# Substitutions in a minibinder against a bacterial ribosomal subunit interface protein

Target, ribosomal subunit interface protein: MIIQFNTGDVTFFEEDQQYFEKRLQGITKYLGKHAGDEDSVRIEVKLSKDKHHSGDKFHGKLYMTSPHGGKFMAEADNEDIKGLADKLKKSLREQVIKFNETH

Starting minibinder, 85 residues: SLLERLLKKLEKAAKKLKKDPDKEFKKAVKVYLKVGKILKDKYGFSDYDFFKEQYEKGDLTANNVISMLEDAIEDVKVQIKIENQ

The site lay on the target's helices and was rich in basic residues, including K22, R23, K29, K82, K89, K90 and R93. Among them sat the aromatic Y19 and Y30 and the acidic E15, D86 and E101. The binder faced this surface with helices 3 and 4 and the loop between them.

All structures and changes in binding were computed, not measured in the laboratory. Each trial made one substitution in the incumbent, the best design up to that point, and was ranked against it.

## Trial 1: M68->F

With M68->F in helix 4, the design ranked higher and became the incumbent. Methionine had only grazed the target's R23, whereas phenylalanine packed against it, probably because a flat ring offers arginine a broader surface. The binder's Q54 also gained a hydrogen bond to target K82.

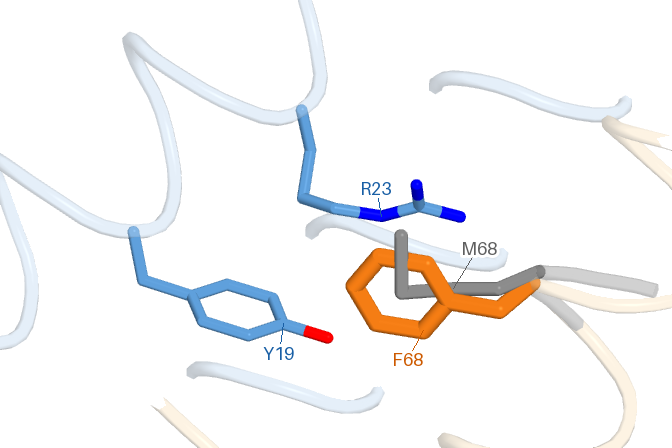
M68->F, with the old side chain in gray, the new one in orange and target Y19 and R23 in blue. In every panel, a dashed line is a polar contact in that particular model; the text goes by what most predictions agree on, which may be fewer bonds.

## Trial 2: D59->N

The loop substitution D59->N left the ranking about the same and was not kept. Aspartate had formed a salt bridge with target K82 while lying close to the like charge of target E15. Asparagine hydrogen-bonded to E15 instead, and the binder's Q54 lost its bond to K82. Relief of repulsion may have balanced the lost attraction.

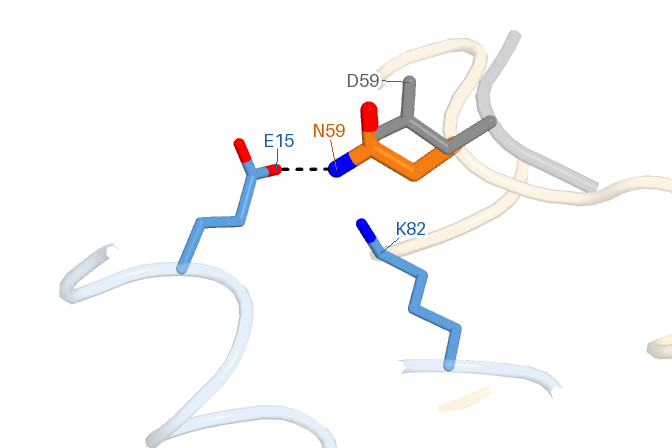
D59->N beside target E15 and K82.

## Trial 3: N64->Q

The predicted effect of N64->Q in helix 4 was neutral, so the incumbent stayed. Asparagine had hydrogen-bonded to target Y19 and D86; the longer amide retained only the bond to Y19. Binder Q54 again lost its bond to target K82, suggesting that neither lost contact was essential.

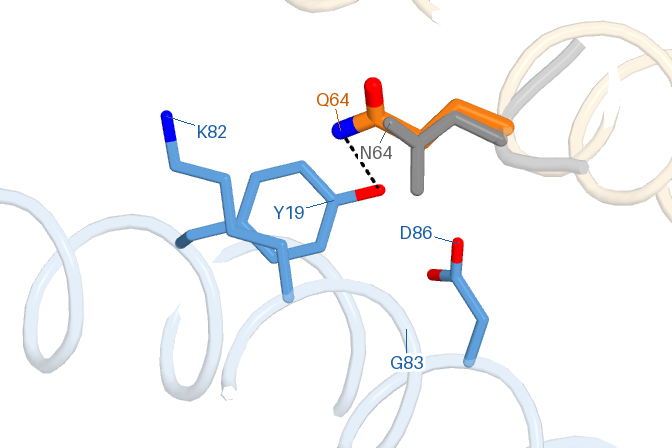
N64->Q with target Y19, K82 and D86.

## Trial 4: F68->Y

F68->Y gave a poorer predicted binder, and phenylalanine was retained. Both rings lay against target R23, so the contacts did not explain the difference. The added hydroxyl may have been partly shielded from water without finding a partner.

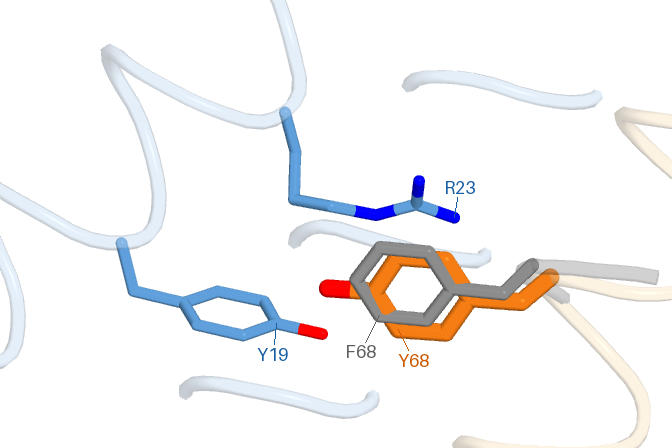
F68->Y near target Y19 and R23.

## Trial 5: S67->N

S67->N in helix 4 ranked lower and was discarded. Serine had hydrogen-bonded to target R23 and rested against target D86. Asparagine stayed against D86 but bonded to it in place of R23, which may have been an unfavorable exchange.

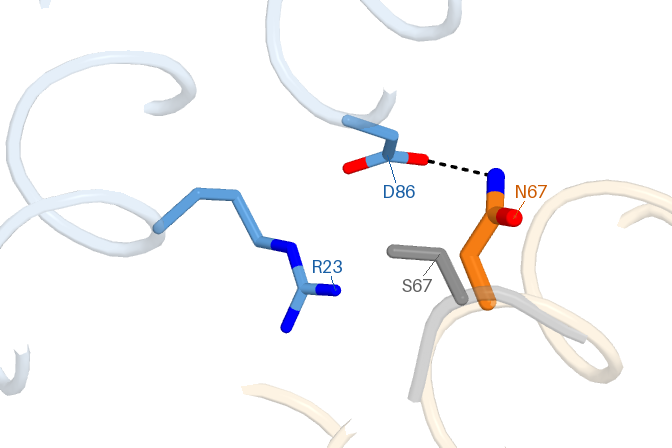
S67->N with target R23 and D86.

## Trial 6: N64->Y

The predicted effect of N64->Y was strongly negative, and the incumbent stood. The variant could not be placed reliably on the target, leaving its contacts unknown. A bulky ring plausibly did not fit where asparagine had bonded to target Y19 and D86.

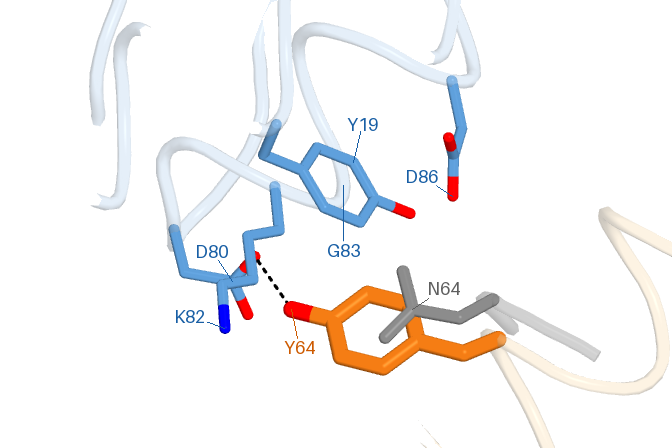
N64->Y with target Y19, K82 and D86.

## Trial 7: D71->M

D71->M in helix 4 produced a far poorer predicted binder and was dropped. Aspartate had formed salt bridges with target R23, K89 and R93. No dependable arrangement of the complex emerged for methionine, but the likely cost was the removal of a negative charge from this basic cluster.

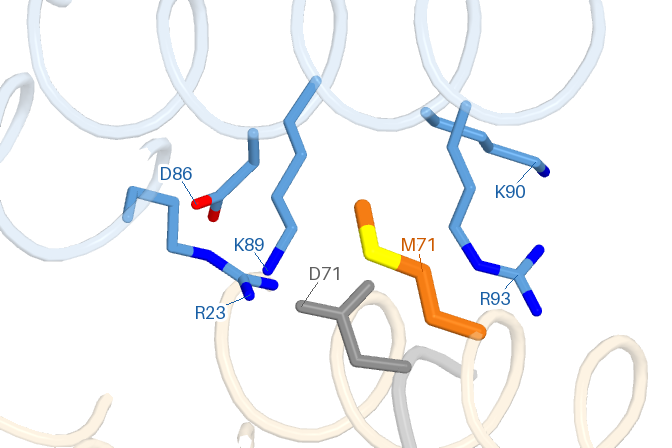
D71->M among target R23, K89 and R93.

## Trial 8: D59->R

The charge reversal D59->R ranked about level with the incumbent and was not adopted. Arginine packed against target E15 and formed a salt bridge with it, replacing the bridge to target K82. Elsewhere, binder S67 gained a hydrogen bond to target D86, and binder F68 gained packing against target Y19 while binder Q54 lost it. The loop seemed to trade one charged partner for another at little net cost.

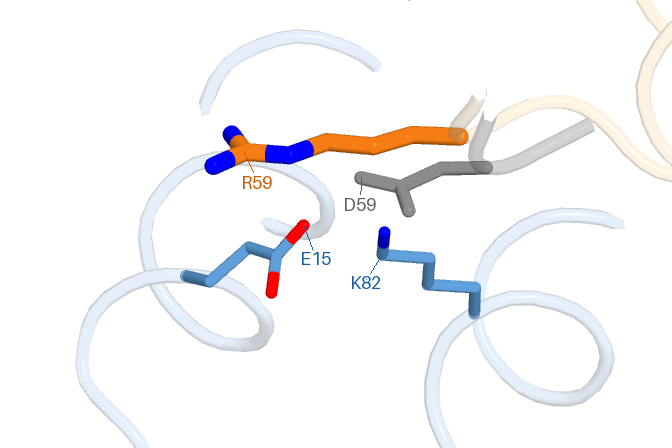
D59->R beside target E15 and K82.

## Trial 9: N64->D

With N64->D, the design ranked far lower, and asparagine stayed. Aspartate formed a salt bridge with target K82, but lost the hydrogen bonds to target Y19 and D86 and put a negative charge beside D86. Those costs apparently dominated, even though binder D59 also gained a backbone hydrogen bond to K82 and escaped the like charge of target E15.

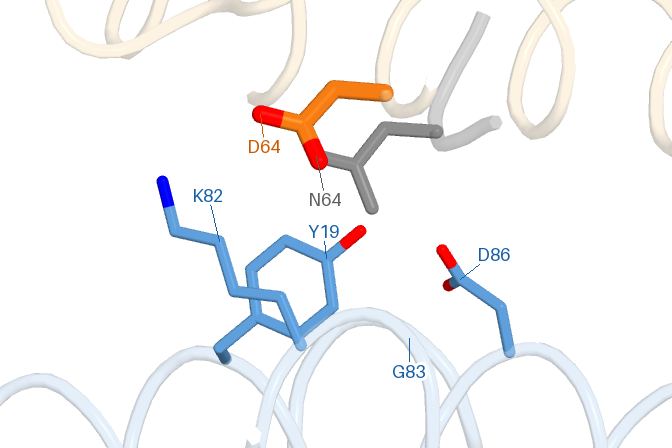
N64->D near target Y19, K82 and D86.

## Trial 10: D71->E

D71->E had a negative predicted effect and was not kept. Glutamate preserved the salt bridges to target R23 and K89 but lost that to R93, which paired with binder D75 instead. The links from binder Q54 to target K82 and from binder K81 to target E101 also disappeared. Charge alone seemed insufficient here, with the shorter acid fitting the cluster better.

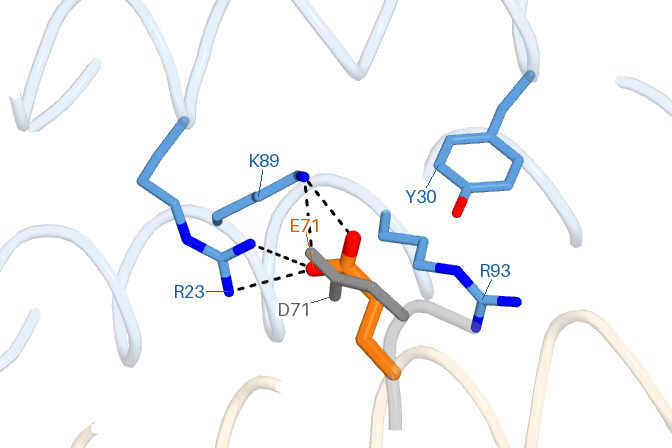
D71->E among target R23, Y30, K89 and R93.

## Trial 11: N64->H

N64->H ranked lower, leaving the incumbent in place. Histidine leaned against target K82 and made neither of asparagine's hydrogen bonds. Since glutamine had kept the bond to target Y19 and held its rank, the results at this position pointed to a neutral amide able to reach that tyrosine.

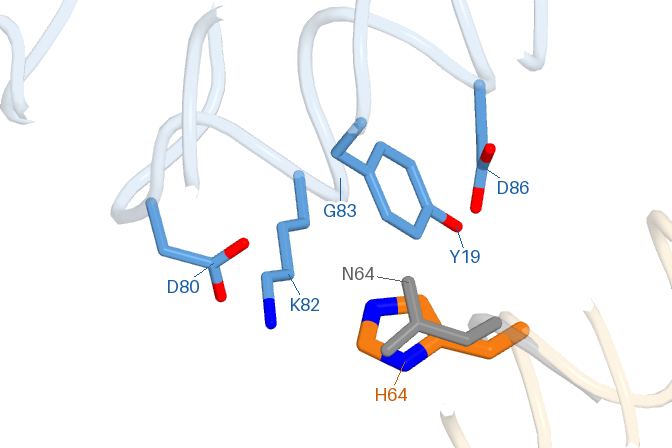
N64->H with target Y19, K82 and D86.

## Trial 12: D47->E

D47->E in helix 3 gave a better predicted binder, which became the incumbent. Although aspartate had paired with target K29 in the starting design, it now made only marginal contact with target R23, K29 and K89. Glutamate packed against R23 and formed salt bridges with R23 and K89, probably owing to the reach of its extra methylene. Binder F45 also came to rest against K29.

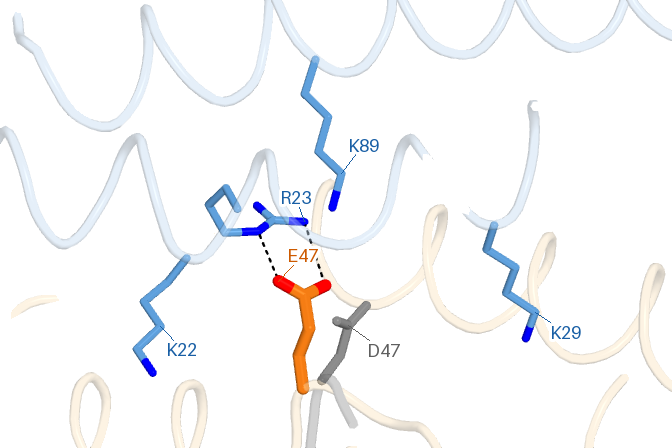
D47->E near target R23, K29 and K89.

## Trial 13: D75->G

The predicted effect of D75->G in helix 4 was positive, and it was carried forward. Aspartate's salt bridge to target K29 disappeared, and its hydrogen bond to target Y30 gave way to one made through the backbone.

The neighboring acids changed partners. Binder E47 and D71 both left target R23 and bridged to K29, while D71 gained a hydrogen bond to Y30 and lost its packing against target K89. Glycine usually destabilizes a helix, but removing this side chain may have allowed a better fit around K29 and Y30.

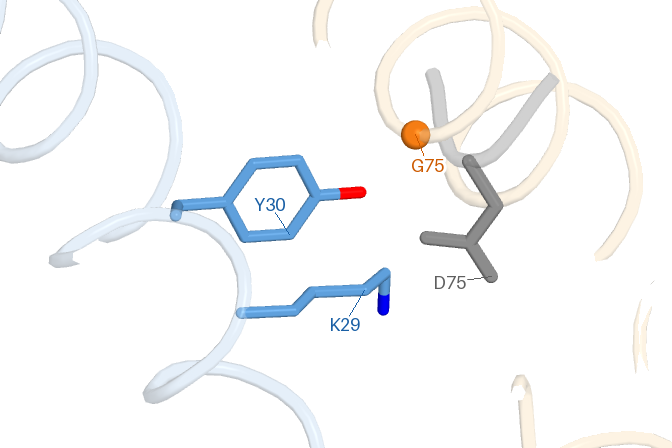
D75->G beside target K29 and Y30.

## Trial 14: S67->Y

S67->Y made no clear difference to the ranking, and serine was retained. In this incumbent, serine hydrogen-bonded to target R23 and D86. Tyrosine gave up those bonds and lay across target D86, K87 and K90. The wider packing may have supplied compensation that asparagine had lacked, although the two were tried in different incumbents.

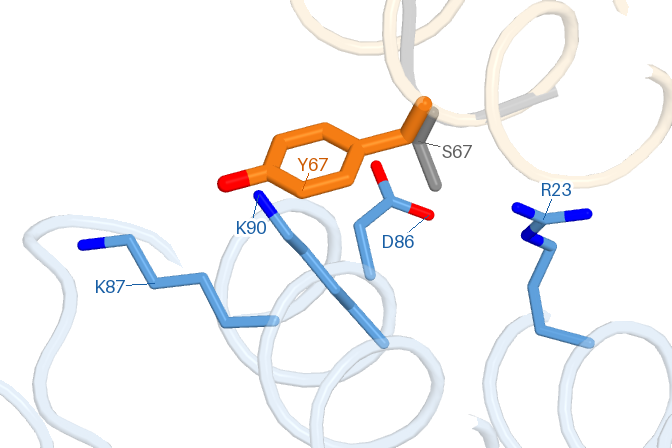
S67->Y with target R23, D86, K87 and K90.

## Trial 15: E47->G

E47->G ranked far lower and was discarded. Glutamate had formed a salt bridge with target K29, whereas glycine made no persistent contact. Binder D71 also lost its bridge to K29, and binder E74 its packing against target Y30; binder Q79 gained a hydrogen bond to K29. The loss of charge pairing around K29 was the likely cause, perhaps compounded by a less stable helix 3.

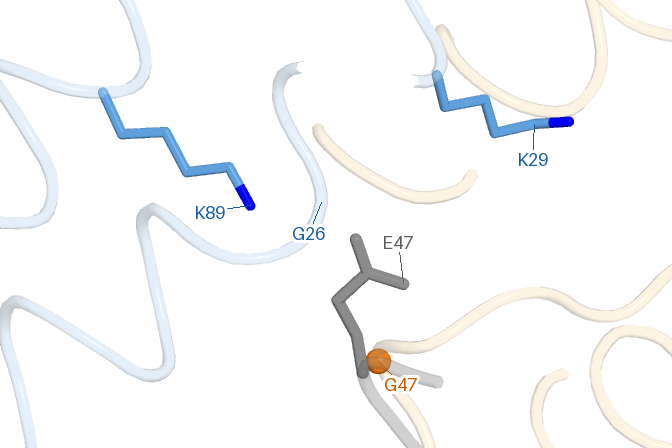
E47->G near target G26, K29 and K89.

## Trial 16: E74->D

The predicted effect of E74->D in helix 4 was neutral, so glutamate stayed. Aspartate kept the packing against target Y30 and R93, added a salt bridge to R93 and, along with binder V78, met target I97. The contacts did not explain why these additions brought no gain.

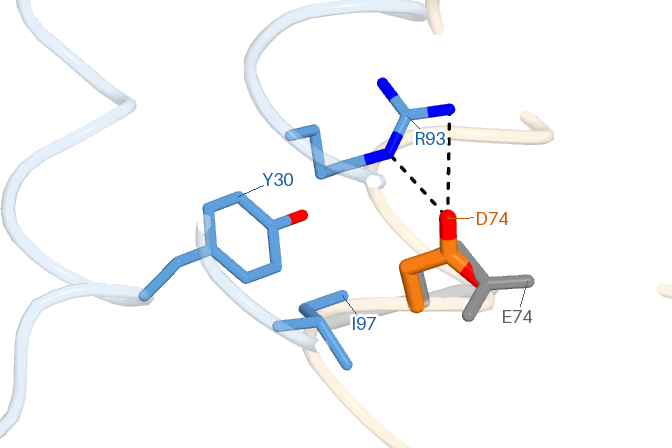
E74->D with target Y30, R93 and I97.

## Trial 17: Q54->A

Q54->A in helix 3 yielded a poorer predicted binder and was not kept. Glutamine had packed against target Y19, while alanine had no lasting contact with the target. Binder D59 also lost its salt bridge to target K82. The longer side chain probably helped both to cover Y19 and to position the nearby loop.

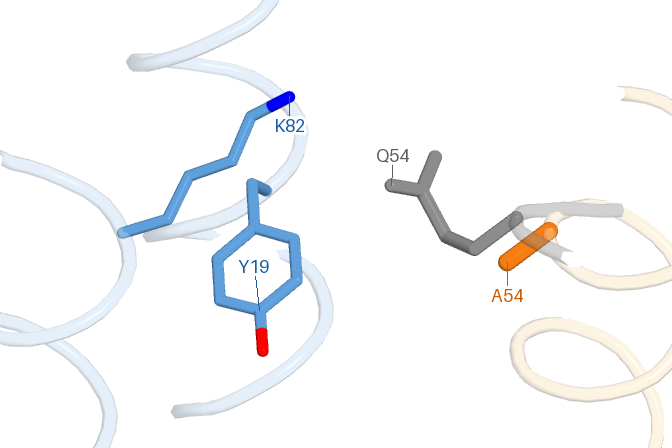
Q54->A beside target Y19 and K82.

## The design with D47->E, M68->F and D75->G

The best design overall: SLLERLLKKLEKAAKKLKKDPDKEFKKAVKVYLKVGKILKDKYGFSEYDFFKEQYEKGDLTANNVISFLEDAIEGVKVQIKIENQ

It carried D47->E, M68->F and D75->G and ranked far higher than the start, with a confidently predicted interface.

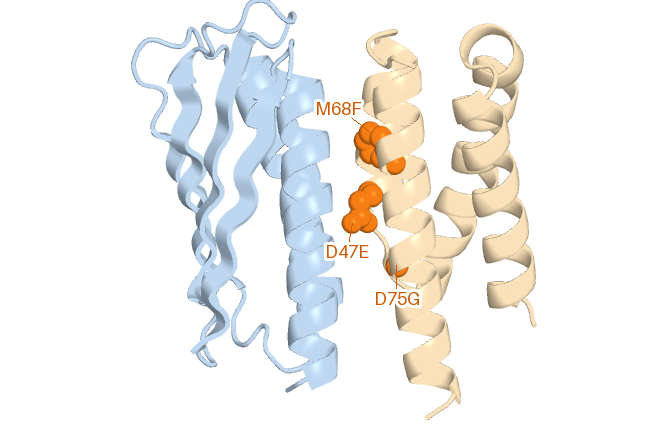
The final complex, with the target in pale blue, the binder in pale orange and the substitutions D47->E, M68->F and D75->G as orange spheres.

## What the target wants from a binder

The predictions favored acids of the appropriate length facing the target's basic residues: glutamate at binder position 47, paired with K29, and aspartate at 71, paired with K29, K89 and R93. They also favored phenylalanine at 68 against target R23, and glycine over aspartate at 75 beside target Y30. Target Y19 was best served by glutamine at 54 and a neutral amide at 64. Binder F50 and V78 added packing and K81 a salt bridge, but none of these was varied.

Other binder positions allowed some choice. Position 59 accepted aspartate, asparagine or arginine, 74 either acid, and 67 serine or tyrosine.

The largest predicted penalties came from replacing the acid at 47 with glycine or at 71 with methionine, and from tyrosine or aspartate at 64. The predictions also disfavored alanine at 54, histidine at 64, asparagine at 67, tyrosine at 68 and glutamate at 71.